Tuning a nanobody against a YlxR family protein

The target is a YlxR family protein from the Terrabacteria group: MTRKKHKPQRTCIVCRETQDKRALIRVVRTPEGRIIIDPTGKANGRGAYLCHQQSCWQKGLQKKLLANALKITPSAEDVVALQEYLDTKLAEV

The starting binder is this nanobody: EVQLLESGGGLVQAGDSLRLSCAASGRTSSISLMGWFRQAPGKEREFVAAIRLSNGGTYYADSVKGRFTISRDNAKNTVYLQMNSLKPEDTAIYYCAAIFYEYSEQINGYGPTIYWGQGTQVTVSS

The predicted pose of the binder on its target:
């Protein structure tokens, strides 16, 4: 029996694949009700994880999927801002 | 700070066109995206269109694709929304928005900062 290393695992809300949490995008609902990207894992709030694949973050930004995972309906402006951030900052690798 | 001034709203008939302008002033060099949202009475504010200031990339809501065009005058920090084939359903207050990213020590993450204009009324009669 092989013992697992202590690497936190998380599951993408879209494709349902489980990966090291550092391989995923964390989207967080803050206590104030805003929706942000948390690259450090330190942001307070309820989190959801997405793959770095364009198909996953595009589907995940649909209000229904993200709303269910975060238990809040994201504002239209928060959705647009997240789309811009993902398309420009994370896709530029 | 950033201030936004919308203009160009008004009353028109279905099928008409209208052009909105939004001029940004203040600390405008960090703005990533400028665009338009709208809010009809009794409804939540919804996205309409946006343009990325670095390269002119555009986003549109499905409800306005093919009818609305967003553009920018890079020299004047001004964006325009050309609204063609207007419908009564387009009646709303249209808000200009400017979006930039900043790190927040309070949340240990990157969140957008959003500046809003005062809004301009667009009314489309049948």
């Amino acid at each position: 029996m092989t013992r697992k290393k202590h690497k936190p695992q998380r599951t993408c809300i879209v494709c349902r694949e489980t990966q090291d949490k550092r391989a995923l995008i964390r989207v967080v609902r803050t206590p104030e009700g805003r929706i942000i990207i948390d690259p450090t894992g330190k942001a307070n709030g309820r989190g959801a994880y997405l793959c770095h694949q364009q198909s996953c973050w595009q589907k995940g930004l649909q209000k229904k999927l993200l709303a269910n995972a975060l238990k809040i309906t994201p504002s239209a402006e928060d959705v647009v801002a997240l789309q811009e951030y993902l398309d420009t900052k994370l896709a530029e690798v | 700070e950033v201030q936004l001034l919308e203009s160009g709203g008004g009353l028109v008939q279905a099928g008409d066109s209208l052009r909105l302008s939004c001029a940004a002033s203040g600390r405008t060099s960090s703005i990533s995206l400028m665009g338009w949202f709208r809010q009809a009475p009794g409804k939540e504010r919804e996205f309409v269109a946006a343009i990325r200031l670095s390269n002119g990339g555009t986003y549109y809501a499905d409800s306005v694709k093919g009818r609305f065009t967003i553009s920018r005058d890079n020299a004047k920090n001004t964006v325009y929304l050309q609204m063609n084939s207007l419908k009564p359903e387009d009646t709303a207050i249209y808000y200009c928005a400017a979006i930039f990213y900043e790190y927040s020590e309070q949340i240990n993450g990157y969140g957008p900062t959003i500046y809003w204009g005062q809004g301009t009324q667009v009314t489309v009669s049948s």

Numbering is sequential along each chain, not by an antibody scheme. All structures and binding effects here are computed, not measured.

The nanobody lies along a target helix, with framework residues against the target's Ala76, Glu77 and Val80, and CDR1 and CDR2 converging on its Glu84. CDR3 reaches from that helix to the target strand and loop spanning Ile36 to Lys42. Each candidate is made from the best design so far, called the reference.

1. Ile99Leu/Tyr110Trp alters CDR3. Ile99 grazes target Val80 and Ala81, while Tyr110 rests on target Pro39 and Tyr85 and hydrogen-bonds to Ile37, backbone to backbone. Will the target be bound less tightly? Yes, the prediction is weaker binding, with no reliable placement. Tryptophan may be too bulky, but either mutation could be responsible.

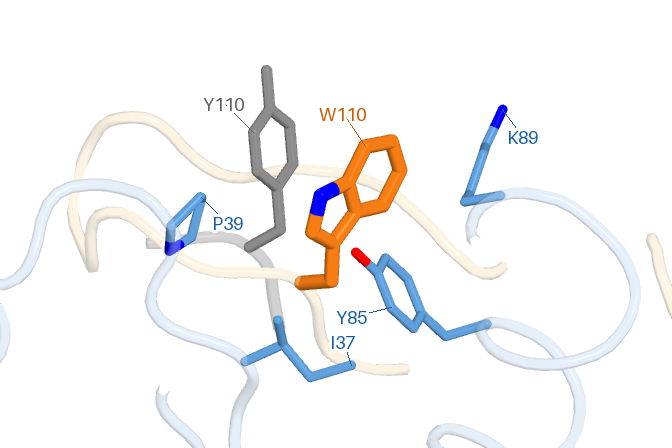
Tyr110Trp near target Ile37, Pro39 and Tyr85, with old side chains gray, new ones orange and target residues blue. These views use one predicted model apiece and draw its polar contacts as dashes; some don't hold up in repeat predictions, and the text doesn't count them.

2. Tyr110His/Ile114Leu changes the same tyrosine and a CDR3 residue touching target Glu77. Would this candidate be preferred? No, the reference is predicted to bind better, and the candidate's position is uncertain. A smaller, more polar ring may cover target Pro39 poorly, though its effect is not isolated.

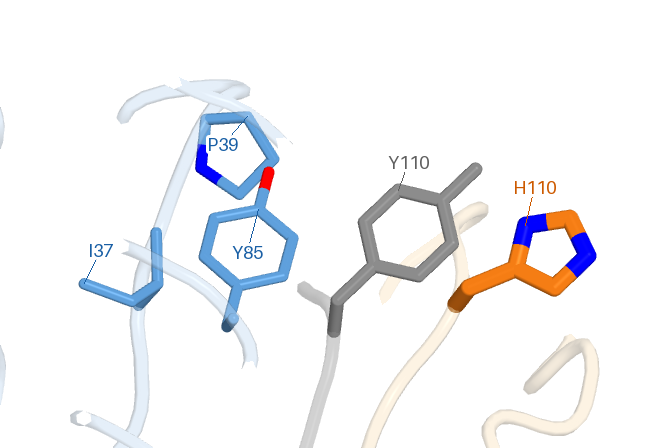
Tyr110His near target Ile37, Pro39 and Tyr85.

3. Ser32Thr/Leu53Trp/Ile107Tyr/Asn108Gly spans all three CDRs. Ser32 hydrogen-bonds to target Glu84, Leu53 has no lasting contact, and Ile107 and Asn108 touch target Ile36 and Lys42 respectively. Where does it stand? About level with the reference in predicted binding, so the reference stays. Tyr107 adds target Thr30 and a hydrogen bond to Glu32, Thr32 touches Glu84 without bonding, Gly108 only skims the target loop, and Trp53 stays clear. Gains and losses may cancel.

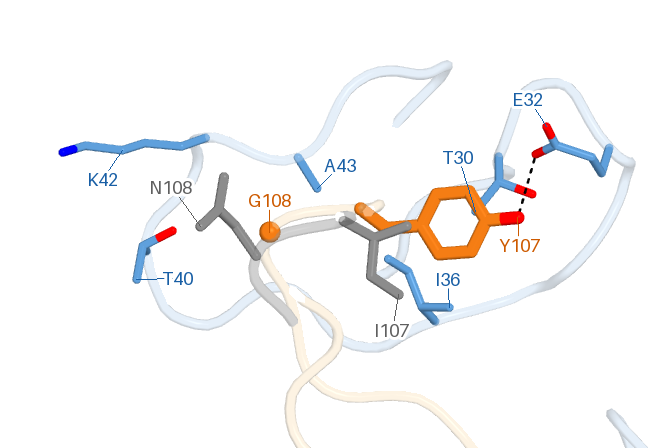
Ile107Tyr/Asn108Gly near target Thr30, Glu32, Ile36 and Lys42.

4. Ile107Gly removes the side chain lying against target Ile36. Will the grip loosen? Yes, binding is predicted to weaken, and no dependable arrangement emerges. Glycine probably leaves Ile36 uncovered and makes CDR3 floppier.

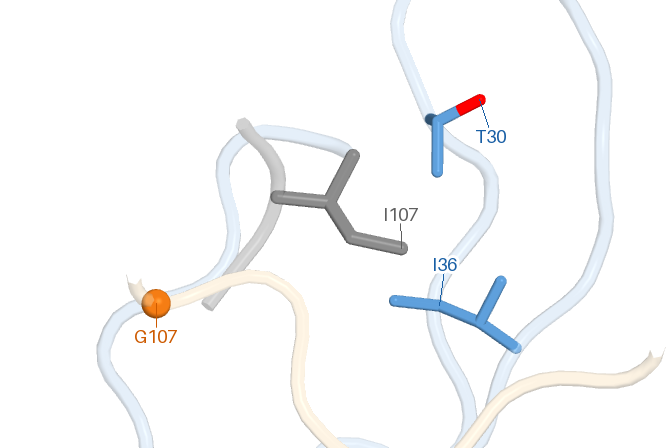
Ile107Gly, overlaid on the earlier pose, near target Thr30 and Ile36.

5. Tyr101His/Tyr103Trp replaces two CDR3 tyrosines, the first touching target Tyr85, the second without a steady partner. Is this candidate favored? Yes, it is predicted to bind better and becomes the reference. His101 keeps Tyr85, adds target Ala81 and hydrogen-bonds to Glu84, while Trp103 reaches target Pro39 and Thr40. Binder Pro112 gains a backbone hydrogen bond to target Arg34, although CDR2 loses some helix contact. Broader CDR3 coverage may explain the gain, which belongs to the pair.

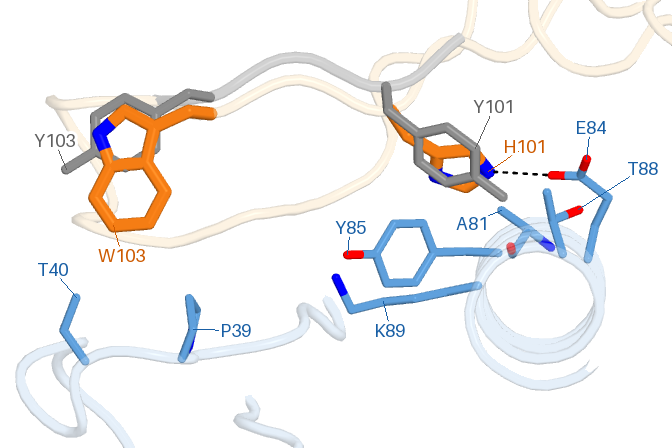
Tyr101His/Tyr103Trp near target Pro39, Thr40, Ala81, Glu84 and Tyr85.

6. Thr113Asp puts a charge at a CDR3 position with no persistent target contact. How does it compare? It falls far behind in predicted binding, without a trustworthy placement. Direct contacts do not explain this; repulsion from the acidic target helix or a reshaped loop might.

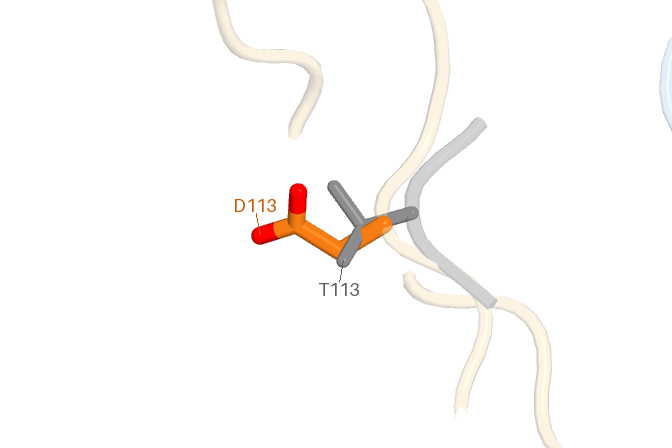
Thr113Asp, overlaid on the earlier pose, with no target residue close enough to draw.

7. Gly109Ile adds a branched side chain where CDR3 brushes target Ile36 and Ile37. Will binding weaken? Yes, according to the prediction. Ile109 meets target Ile36 and Ala43, but binder Ile107 loses Ile36. The newcomer seems to displace its neighbor, and the loop may need glycine's flexibility.

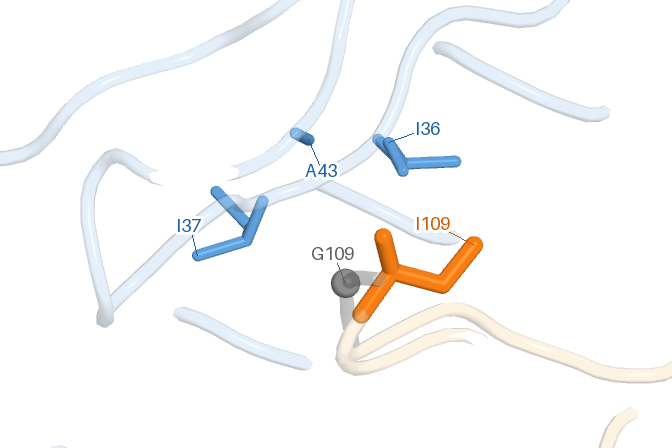
Gly109Ile near target Ile36, Ile37 and Ala43.

8. Tyr59Pro/Tyr110Lys removes two rings. Tyr59, in CDR2, touches target Gln83 and Glu84 and hydrogen-bonds to Asp87; Tyr110 still meets target Ile37, Pro39 and Tyr85. Would this be preferred? No, predicted binding is far worse, and the docking is uncertain. Proline cannot supply tyrosine's hydrogen bond and lysine brings charge to a largely nonpolar patch, so either could hurt.

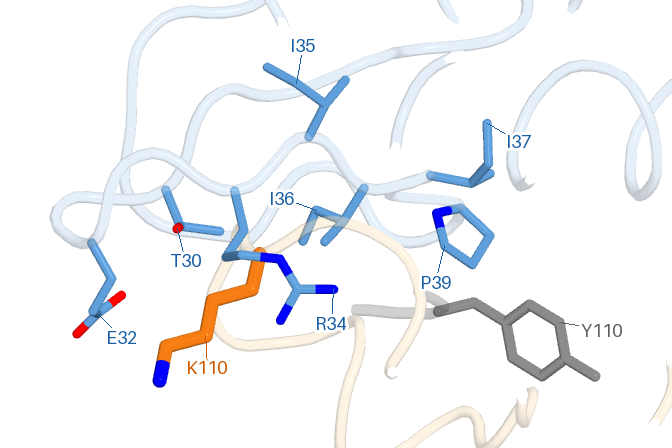
Tyr110Lys, overlaid on the earlier pose, near target Ile36, Ile37 and Pro39.

9. Leu33Asn/Ile99Pro/Gly109Asn/Pro112Ala changes CDR1 and CDR3. Leu33 touches target Glu84, Ile99 and Pro112 touch target Ala81, and Gly109 skims the target strand, where Pro112 also bonds to Arg34. Where does this candidate land? Far behind the reference in the prediction, with no settled position. Lost nonpolar bulk and an altered backbone are plausible causes, but cannot be separated.

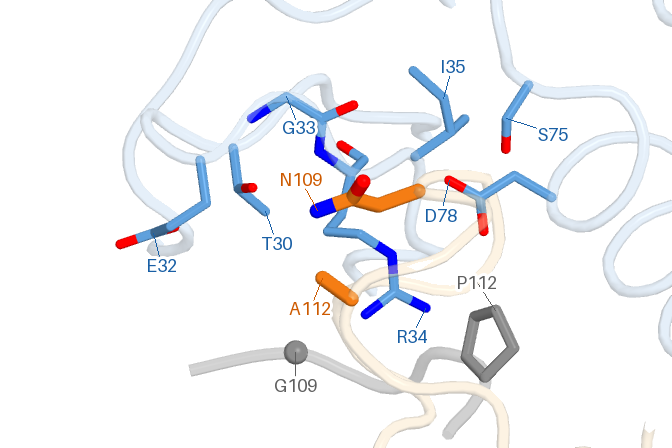
Pro112Ala/Gly109Asn, overlaid on the earlier pose, near target Arg34, Ile35 and Asp78.

10. Leu33Ile/Asn55Ser/His101Glu/Gly109Thr again changes Leu33 and Gly109, along with the uninvolved Asn55 in CDR2 and His101, which meets target Ala81, Glu84 and Tyr85. Will the target be held less tightly? Yes, much less in the prediction, and the placement is doubtful. Glutamate beside target Glu84 should be repelled, though the other mutations may contribute.

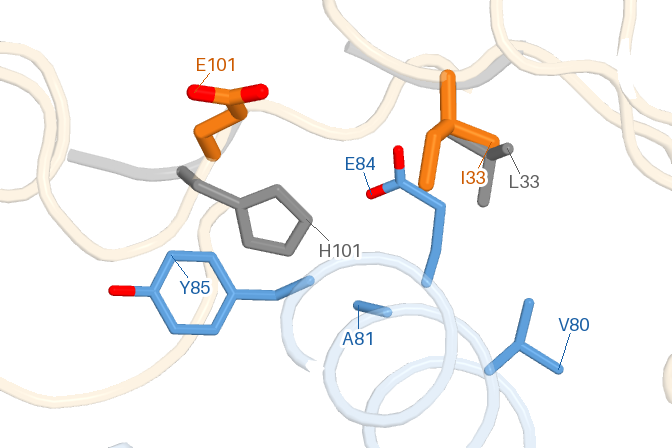
His101Glu/Leu33Ile, overlaid on the earlier pose, near target Val80, Ala81, Glu84 and Tyr85.

11. Tyr110Phe removes just the hydroxyl from the ring against target Pro39 and Tyr85. Would it be chosen over the reference? Yes, it is predicted to bind better and is carried forward. Yet Phe110 only grazes Pro39 in this model, and binder Tyr59 and His101 lose some helix contacts. The contacts do not explain the improvement.

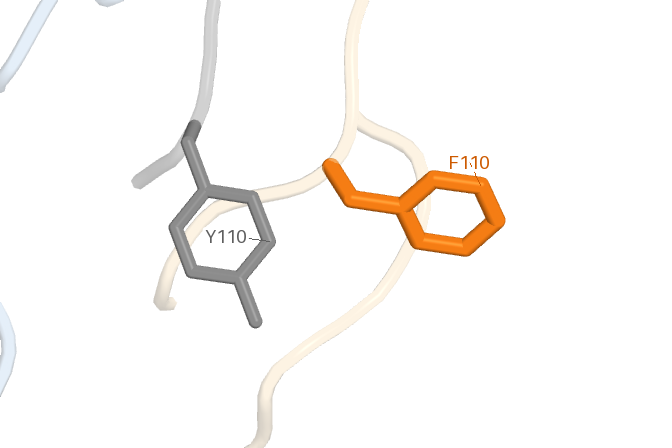
Tyr110Phe, with the old binder overlaid on the new pose and no target residue close enough to draw.

12. Leu33Trp/Arg52Asn/Ile99Trp/His101Leu reworks the helix-facing surface. Leu33 touches target Glu84, Arg52 in CDR2 forms salt bridges with target Glu84 and Asp87, Ile99 meets target Val80, and His101 now brushes target Glu84 and Thr88. How does it rank? Far behind in computed binding, with no credible pose. The missing positive charge or crowding by tryptophans could each be the cause.

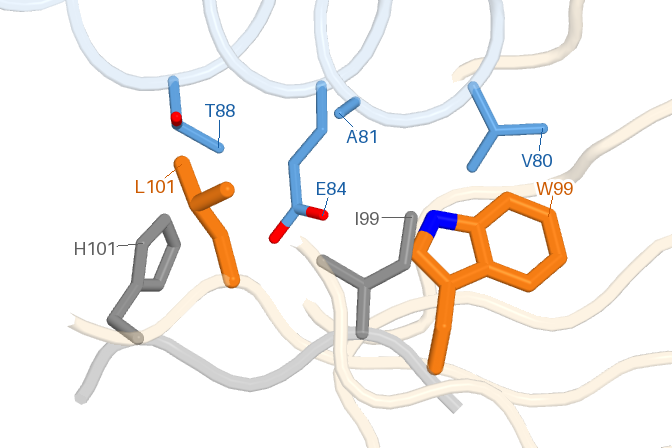
His101Leu/Ile99Trp near target Val80, Ala81, Glu84 and Thr88.

13. Ile107Gln makes polar a residue that touches target Ile36 and Pro39 and has a backbone hydrogen bond to Thr40. Will binding suffer? No, it is predicted to be about equally tight, and the reference stays. Gln107 shifts to target Thr30 and hydrogen-bonds to Glu32, while salt bridges rearrange elsewhere. Since tyrosine was also tolerated here and glycine was not, having a substantial side chain may matter more than its polarity.

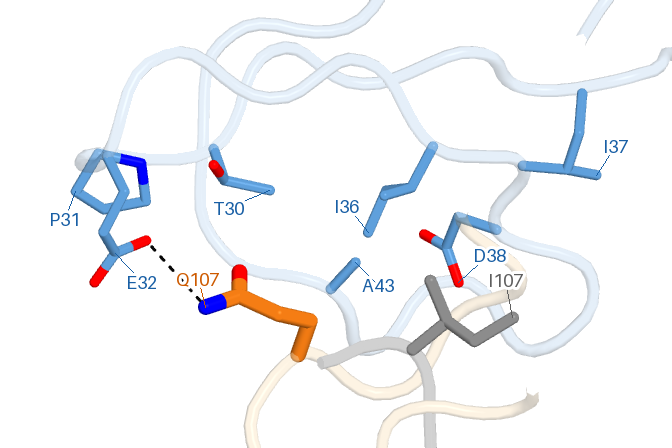
Ile107Gln near target Thr30, Glu32 and Ile36.

14. Ser32Asn/His101Ile/Ile107Gln/Ile114Thr combines that mutation with others facing the helix. Ser32 hydrogen-bonds to target Glu84, His101 grazes target Glu84 and Thr88, and Ile114 touches target Glu77 and Ala81. Is this candidate preferred? Yes, it is predicted to bind better, and all four mutations enter the reference. Ile101 settles against target Ala81 and Glu84, Gln107 lies on Ile36, and binder Tyr59 regains a hydrogen bond to Glu84. Asn32 and Thr114 make only faint contact. Better packing at 101 is a plausible but unisolated cause.

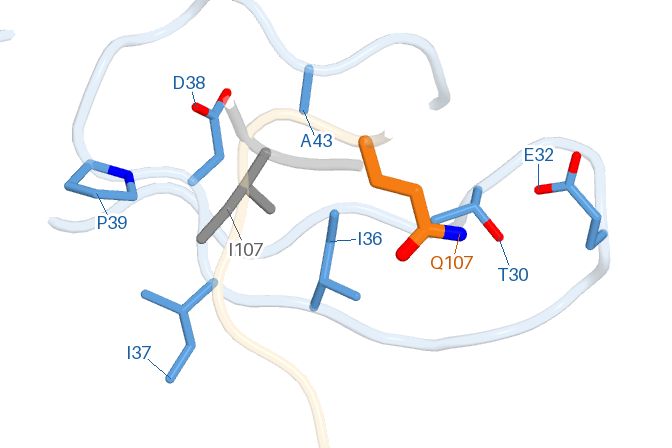
Ile107Gln near target Thr30, Glu32, Ile36 and Pro39.

15. Ile101Pro/Asn108Gly replaces the contacts with target Ala81 and Glu84, and with Lys42 and Ala43, respectively. Where does it stand? Far behind in predicted binding. Pro101 touches only target Tyr85, Gly108 skims the target loop, and binder Tyr59 loses Glu84, although CDR1 gains contacts. Gly108 was tolerated in candidate 3, which makes the backbone-constraining proline the likelier cause.

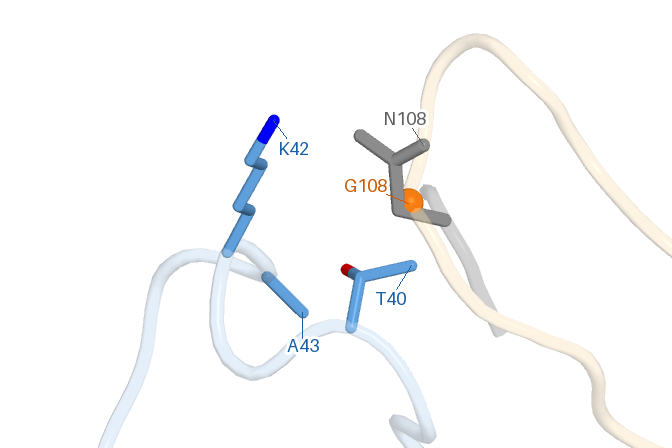
Asn108Gly near target Thr40, Lys42 and Ala43.

16. Leu33Ile/Ile101Gly/Phe110Tyr/Thr114Ser changes both contact regions. Leu33 and Ile101 share target Glu84, Ile101 also meets Ala81, and Thr114 grazes Glu77. In this reference, Phe110 bonds to the backbone of target Ile37 and rests on Pro39 and Tyr85. Will the hold weaken? Yes, greatly in the prediction, and the position is unresolved. Emptying 101 and undoing the favorable Phe110 mutation may both contribute.

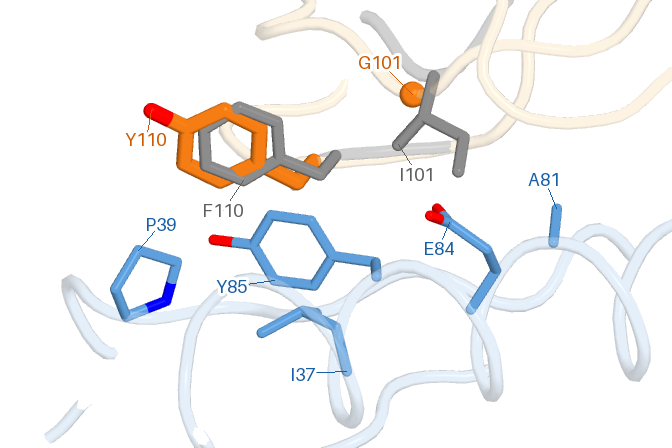
Phe110Tyr/Ile101Gly near target Ile37, Pro39, Ala81, Glu84 and Tyr85.

17. Pro112Leu lengthens a CDR3 side chain touching target Glu77 and Ala81. Would it be preferred? Yes, it is predicted to bind better and becomes the reference. Leu112 reaches target Ile35, Asp78, Ala81 and Leu82, while binder Phe37 and Ile99 gain contact with target Val80. Leucine probably fills a largely hydrophobic groove between strand and helix that proline could not reach into.

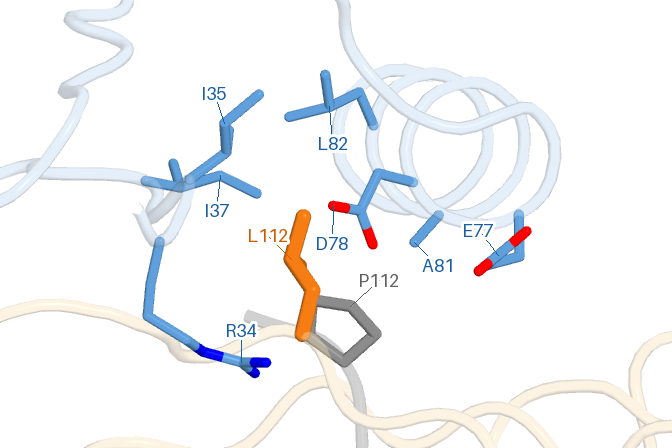
Pro112Leu near target Ile35, Asp78, Ala81 and Leu82.

The best design is candidate 17, carrying Ser32Asn/Tyr101Ile/Tyr103Trp/Ile107Gln/Tyr110Phe/Pro112Leu/Ile114Thr. It has a confidently modelled interface and is predicted to bind far better than the start.

Its sequence is: EVQLLESGGGLVQAGDSLRLSCAASGRTSSINLMGWFRQAPGKEREFVAAIRLSNGGTYYADSVKGRFTISRDNAKNTVYLQMNSLKPEDTAIYYCAAIFIEWSEQQNGFGLTTYWGQGTQVTVSS

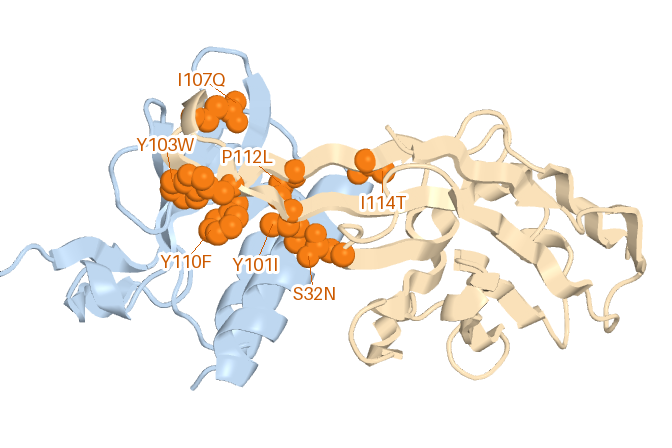
The final complex, with the target pale blue, the binder pale orange and side chains that differ from the start as orange spheres.

The predictions favor nonpolar coverage of the target's helix and neighboring strand and loop. On the binder, that means leucine at 112 reaching target Ile35 and Leu82, phenylalanine at 110 against target Pro39 and Tyr85, and a backbone hydrogen bond from 110 to target Ile37. Binder Ile99 and Ile101 near target Ala81, and Trp103 on target Pro39, complete this surface, though their individual worth is untested. The best design also keeps binder Phe37 and Phe47 over target Val80, and meets the target's acids with binder Arg45 at Glu77, Arg52 at Glu84, and Tyr59 at Glu84 and Asp87.

Binder position 107 accepts polar or nonpolar side chains, but the predictions disfavor glycine there, as they do isoleucine in place of Gly109 and aspartate at 113. Less certainly, because they came with other mutations, they argue against proline, glycine or glutamate at 101, tryptophan, histidine or lysine at 110, and removing Arg52 or Tyr59.